Student: What is the target, and where does the binder sit?

Tutor: It is a DUF433 domain-containing protein from Candidatus Sulfopaludibacter sp. SbA4. The binder, a nanobody, is modelled against a helical stretch where small hydrophobic side chains lie among acidic ones. Every structure and effect on binding here is a computer prediction, not a measurement.

Student: Here is the target: MIEMPTDPCIEIRNQGYYLAGSRISLDSVAYALKRGQTVEEILEDFPVIENRQRLEGAIAFIQAHPVEVDAYLAEQAERYEELRKQNPPSPELLERIRRYRESKGLKSA

And the starting nanobody: DVQLVESGGGLVQPGGSLRLSCAASESIASSYLMAWYRQGPGEQRELVAVILKDLSTSYADSVKGRFTISRDNAKNMVYLLMSNLRPEDTAVYYCNRGSKSPWGQGTQVTVSS

Co-folded model of the target and the binder:
């Protein structure tokens, strides 16, 4: 895994980086910044981020370490794809989900 | 294990250019990320540039606009083209697959008048 500098606004959990004291991943904030979102727009999209100062600290960290964050995001995307291949939903679970959705009419376009 | 051998370093004047090469002992076509790192005297190794399997790239701010990473999967080569070199770029340069391979000897780049 790409090693990143330590920062008080960021913590590592379950082989990923998160905003400290929050369930919001660093990935979510980094992708929001890549979409051009402002701090205000991020707070609107992730209202569980109650600490604006901590969000701003995470943003500063991302902006100070762009190559490390981009490498980390690529590594996380590869990990998700590998985990999906190794742990696909069981056929039985998929069938239960399909039947549930059909019974509730939840097959949306 | 993929063996990686760096080359192309040397002594160059400020403002000069160098192209570093990284030869891989096995195919790198399946590697989702190839990277260049550098380590200056008494410093920690720092990430400089990355290139993904889809050829998208990212650079440290200190080298952005001056360095270009590329990969040639057919030749199992990764390159770092360095332009407008500064004394602060003086370091041993290493390539790796996101630090997943053993580190090579690196190649010394020295920028001095």
């Amino acid at each position: 895994m790409i090693e990143m500098p330590t920062d008080p606004c960021i913590e590592i959990r379950n082989q990923g980086y998160y905003l400290a004291g929050s369930r919001i991943s660093l990935d979510s904030v980094a992708y929001a910044l890549k979409r051009g979102q402002t701090v205000e727009e991020i707070l609107e999209d992730f209202p569980v981020i109650e600490n604006r100062q901590r969000l701003e600290g995470a943003i500063a960290f991302i902006q100070a370490h762009p190559v490390e964050v981009d490498a980390y995001l690529a590594e996380q995307a590869e990990r998700y794809e590998e985990l999906r291949k190794q742990n696909p939903p069981s056929p039985e679970l998929l069938e239960r989900i399909r039947r549930y959705r059909e019974s509730k009419g939840l097959k949306s376009a | 294990d993929v063996q990686l051998v760096e080359s192309g370093g040397g002594l160059v004047q400020p403002g000069g250019s160098l192209r570093l090469s990284c030869a891989a002992s096995e195919s790198i076509a399946s590697s989702y990320l190839m990277a260049w790192y550098r380590q200056g005297p008494g410093e920690q190794r720092e990430l400089v540039a990355v290139i993904l399997k889809d050829l998208s790239t990212s650079y440290a701010d200190s080298v952005k606009g001056r360095f270009t990473i590329s990969r040639d999967n057919a030749k199992n080569m990764v390159y770092l083209l360095m332009s407008n070199l500064r004394p602060e770029d003086t370091a041993v340069y290493y390539c790796n697959r996101g630090s997943k391979s053993p580190w090579g000897q690196g190649t010394q780049v020295t920028v001095s008048s």

Which residues meet?

Tutor: Numbering sequentially along each chain, the binder's CDR1 puts Y32 against target E78, and L33 against A71 and A74. In CDR2, V50 meets target V67, L52 meets A74, and S58 touches V67 and hydrogen-bonds to D70. Framework L47 rests on target V67 and E68.

Student: What does Y32->V do, replacing the ring beside target E78?

Tutor: It is predicted to strengthen binding, so this mutant becomes the parent sequence, the basis for further changes and comparisons. Valine touches target A74, E75 and E78, and binder L33 gains contact with E75. A compact side chain may let the loop settle closer to the helix.

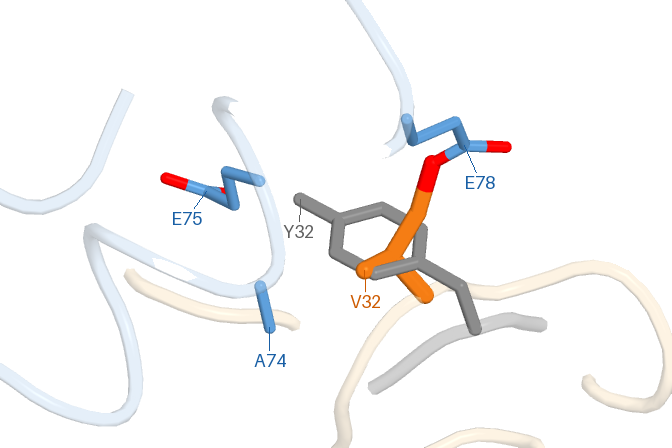
Y32->V beside target A74, E75 and E78, with the old side chain gray, the new one orange and target residues blue. Dashes in these pictures mark polar contacts in a single prediction; the text follows the consensus of the predictions, so the two can differ.

Student: Binder L33 now lies against target A71 and E75. What about L33->Y?

Tutor: That mutant scores far below the parent sequence and cannot be placed reliably on the target. The ring may be too bulky here, but no contacts are available to check that.

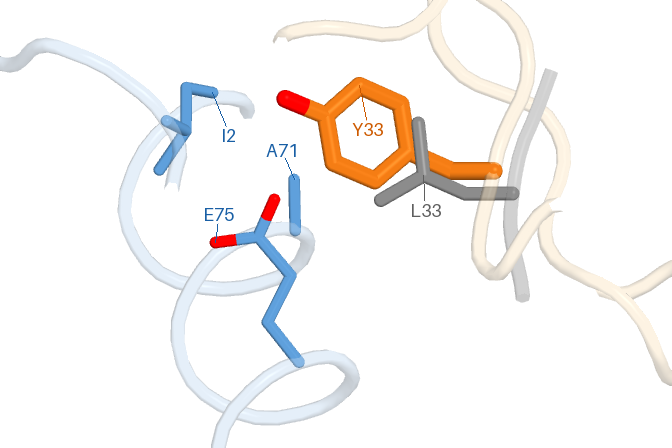
L33->Y with target I2, A71 and E75.

Student: And L33->V, against those same two residues?

Tutor: It is expected to reduce affinity. Valine keeps both contacts and adds target I2. Binder Y37 and R45 pick up target E3, while binder S58 loses D70. Leucine stays, perhaps because its size suits the gap better than either replacement.

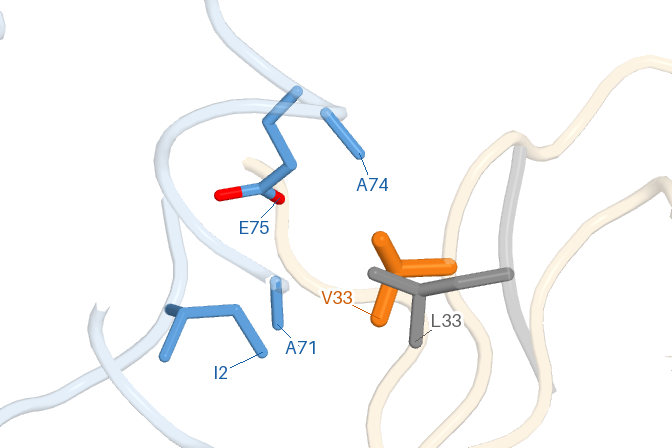
L33->V with target I2, A71, A74 and E75.

Student: In CDR2, L52 touches target A74. How does L52->Y fare?

Tutor: This mutant is more likely to bind, by the model, and becomes the parent sequence. Tyrosine covers target A71 and A74 and hydrogen-bonds to the A71 backbone, probably accessible because alanine is so small. The framework also engages target E3, through a Y37 hydrogen bond to its backbone, an R45 salt bridge and W103 packing. Binder V50 loses target V67, and S58 loses D70.

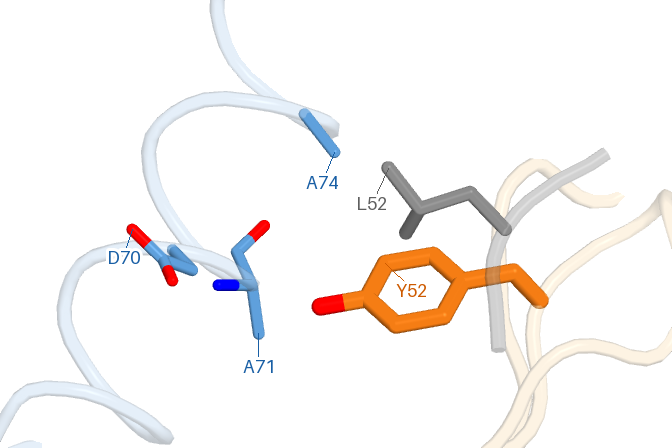
L52->Y with target D70, A71 and A74.

Student: In CDR3, S99 touches target M1, and its backbone hydrogen-bonds to E75. What happens with S99->G?

Tutor: Predicted binding weakens. Glycine only grazes target M1, I2 and E3, and the hydrogen bond is gone. A more flexible loop may hold its backbone less steadily toward the helix.

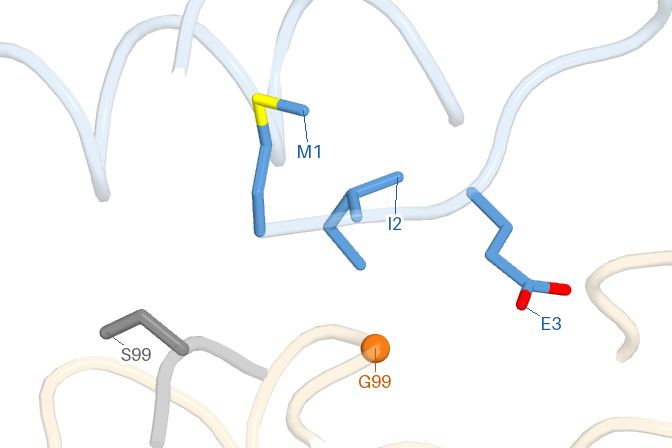
S99->G with target M1, I2 and E3, the old binder overlaid on the new pose.

Student: Binder Y52 covers two target alanines and bonds to the A71 backbone. What if Y52->F removes its hydroxyl?

Tutor: Expected affinity falls sharply. The ring still contacts target A71 and A74 but makes no hydrogen bond, which suggests that the hydroxyl supplies much of tyrosine's advantage.

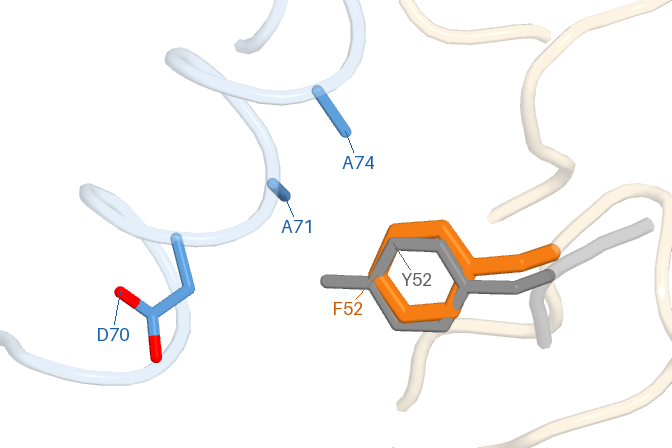
Y52->F with target D70, A71 and A74.

Student: G98 in CDR3 only brushes target M1 and E75. What does G98->R give?

Tutor: It scores far below the parent sequence. Arginine lies against target E75 and E78 and forms salt bridges with E78 and E82, so the contacts don't explain the result. Possibly the loop needs a bend that glycine allows.

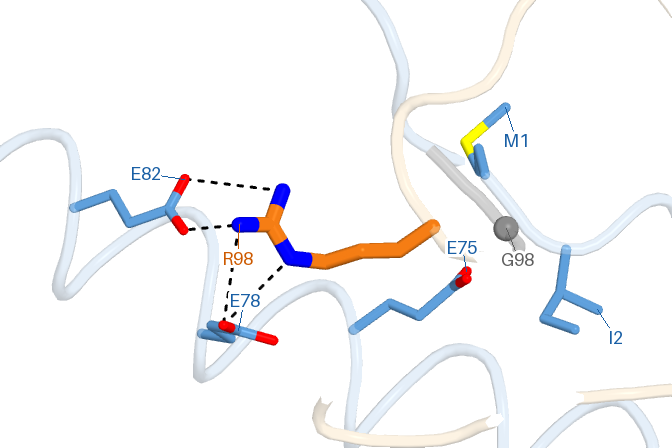
G98->R with target M1, I2, E75, E78 and E82.

Student: Suppose Y52->M replaces the ring over target A71 and A74 with a flexible chain.

Tutor: That is predicted to weaken binding greatly. Methionine retains only target A74. Losing both the packing and the hydrogen bond at A71 is the likely cost.

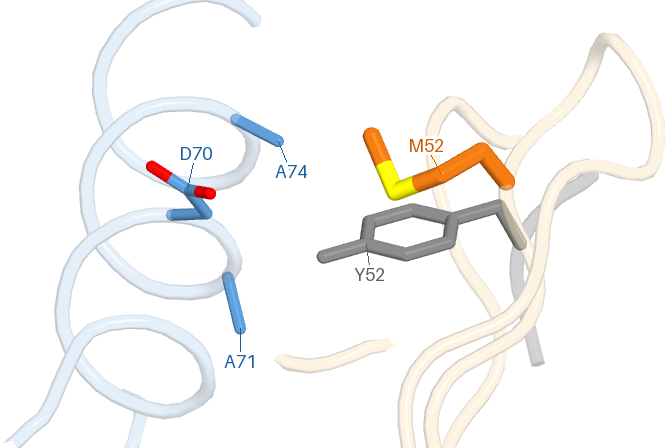
Y52->M with target D70, A71 and A74.

Student: V50 in CDR2 now rests on target A71. How about V50->I?

Tutor: By the model, this mutant is less likely to bind. Isoleucine hardly reaches target V67 or A71, binder Y52 loses its hydrogen bond, and S58 leaves target V67. Binder Y37 gains target I2 and K53 gains a salt bridge to E78, but the extra methyl group may nudge CDR2 out of position.

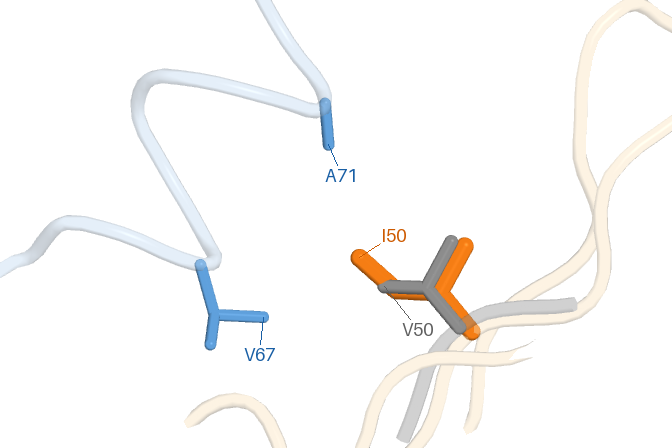
V50->I with target V67 and A71.

Student: K100 in CDR3 has only a glancing contact with target M1. What follows from K100->F?

Tutor: The mutant scores far below the parent sequence, with no dependable bound structure to explain why. Giving up a positive charge near an acidic surface could contribute.

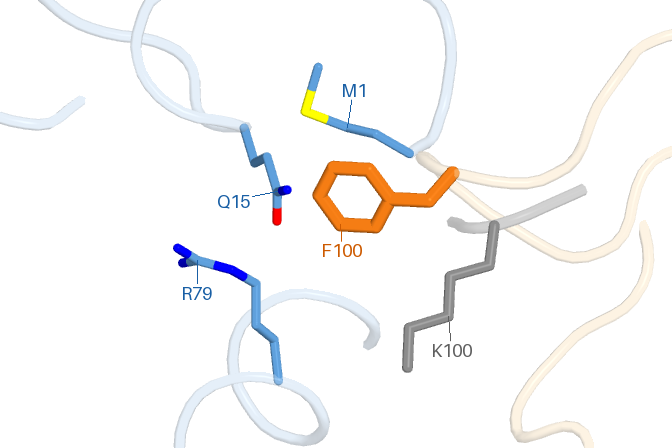
K100->F overlaid on the parent sequence's pose, with target M1, Q15 and R79.

Student: And Y59->F, where CDR2 just skims target V67?

Tutor: Predicted binding is about the same, and the parent sequence keeps tyrosine. Phenylalanine is equally peripheral, so this hydroxyl seems to matter little.

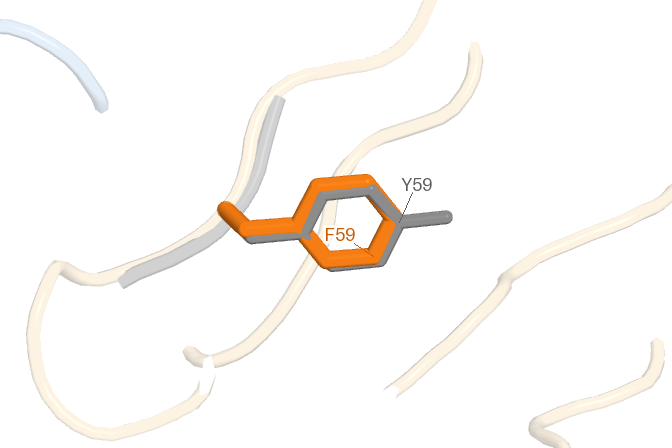
Y59->F, with no target residue near enough to draw.

Student: Binder V32 currently contacts target A74 and E78. What does V32->P do?

Tutor: It is expected to reduce affinity. Proline touches target E75 and E78 but leaves A74, while binder K53 gains a salt bridge to E78. Although compact, proline may constrain CDR1 awkwardly.

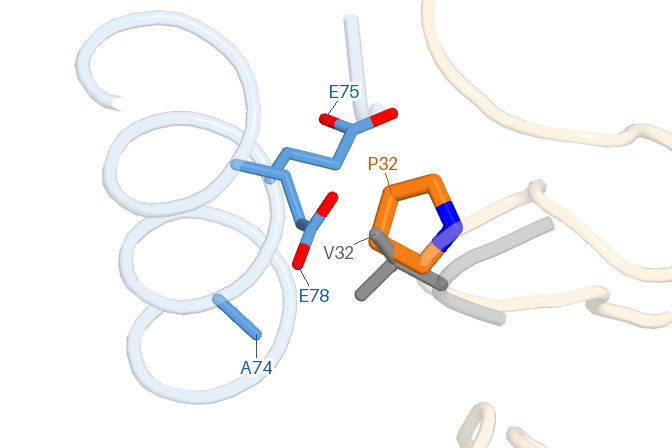
V32->P with target A74, E75 and E78.

Student: What about V32->Y, restoring tyrosine where valine meets target A74 and E78?

Tutor: Modelled binding is much weaker. Tyrosine contacts target A74, E75 and E78, but binder L33 and Y52 both lose A71, including the hydrogen bond. The larger residue plausibly props its neighbours off the helix.

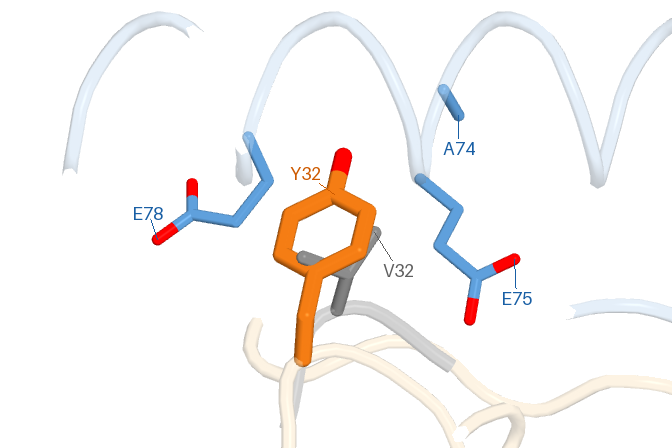
V32->Y with target A74, E75 and E78.

Student: Binder S99 touches target M1 and bonds through its backbone to E75. How does S99->W fare?

Tutor: It is expected to enhance affinity, and the change enters the parent sequence. Tryptophan keeps the backbone bond, lies against target E75, R79 and E82, and hydrogen-bonds to E78. The backbone of binder V32 also bonds to E78. The broad indole probably suits the carbon stretches of these long, charged side chains.

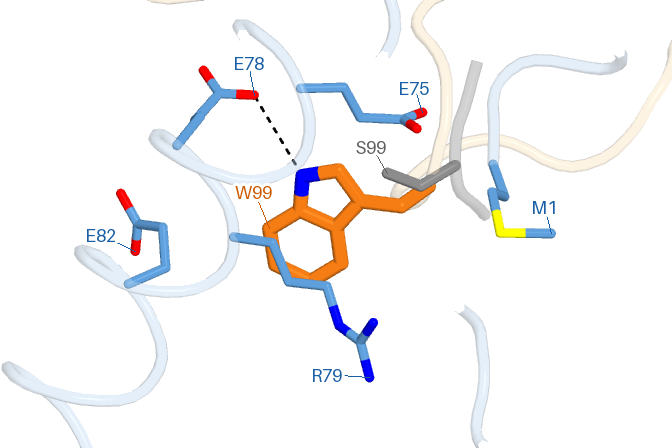
S99->W with target M1, E75, E78, R79 and E82.

Student: S31 in CDR1 scarcely reaches target E78. What about S31->H?

Tutor: It scores about level with the parent sequence and is not kept. Histidine also stays at the fringe of target E78. A backbone-to-backbone hydrogen bond appears between binder G98 and target M1, without evident benefit.

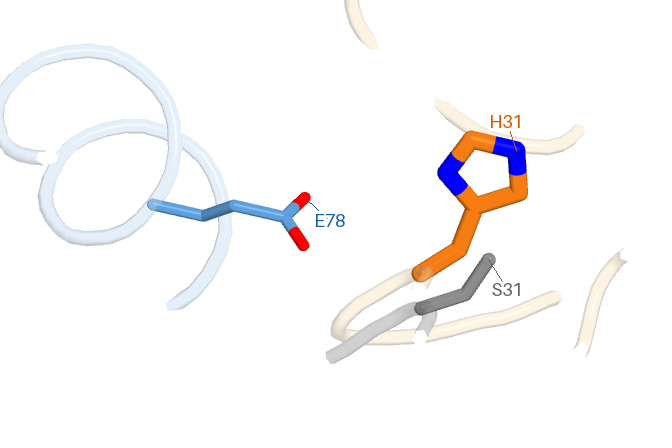
S31->H with target E78.

Student: What does Y52->P do, where tyrosine covers target A74 and bonds to A71?

Tutor: The model makes it far less likely to bind, and its placement is uncertain. Proline lacks the aromatic ring and hydroxyl, and may also distort CDR2.

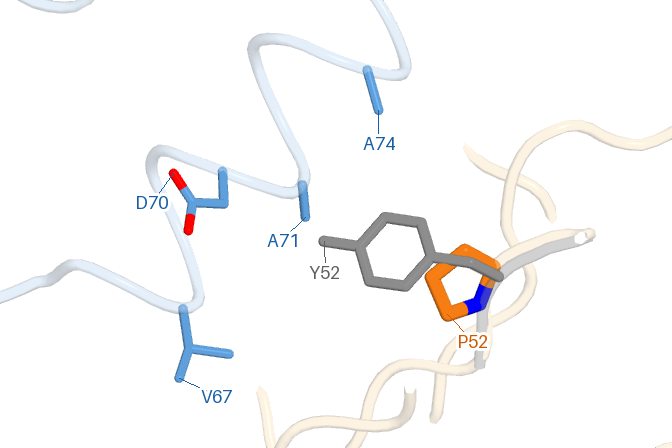
Y52->P overlaid on the parent sequence's pose, with target V67, D70, A71 and A74.

Student: Binder W99 engages target E75, E78, R79 and E82. What happens with W99->D?

Tutor: It is predicted to weaken binding severely, and no trustworthy complex emerges. Aspartate presumably sacrifices the broad packing surface while bringing negative charge toward three glutamates.

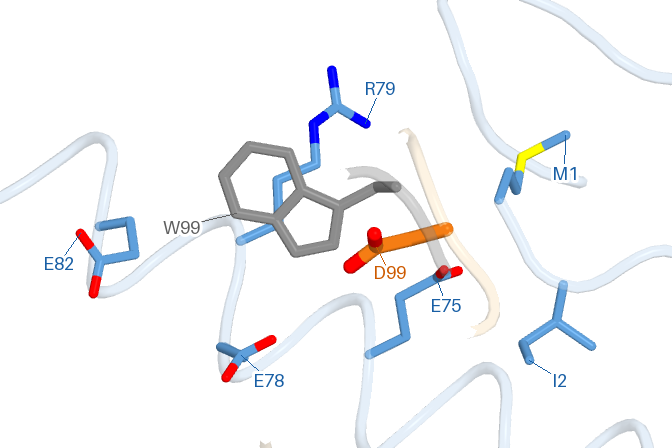
W99->D overlaid on the parent sequence's pose, with target M1, I2, E75, E78, R79 and E82.

Student: Which design comes out best overall?

Tutor: The one carrying Y32->V, L52->Y and S99->W. It scores far above the start, and its interface is predicted with confidence. Its sequence is: DVQLVESGGGLVQPGGSLRLSCAASESIASSVLMAWYRQGPGEQRELVAVIYKDLSTSYADSVKGRFTISRDNAKNMVYLLMSNLRPEDTAVYYCNRGWKSPWGQGTQVTVSS

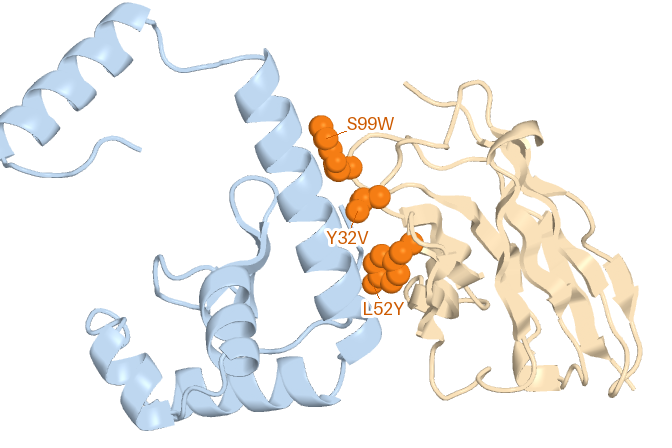
The whole final complex, with the target pale blue, the binder pale orange and side chains that differ from the start as orange spheres.

Student: So what does this target want from a binder?

Tutor: The predictions favor close packing around target A71 and A74: compact valines at binder positions 32 and 50, leucine at 33, and tyrosine at 52, whose hydroxyl can reach the helix backbone. Farther along, they favor tryptophan at 99 across the target's charged side chains, with binder G98 and K100 retained beside it. Binder L47 and S58 cover target V67, while Y37, R45 and W103 hold target E3, though no change tests those binder residues directly.

The predictions argue against tyrosine at 32 or 33, shortening 33, enlarging 50, proline at 32 or 52, losing the hydroxyl at 52, and glycine or aspartate at 99. Even on this acidic surface, the salt bridges from arginine at 98 are no substitute for a close fit.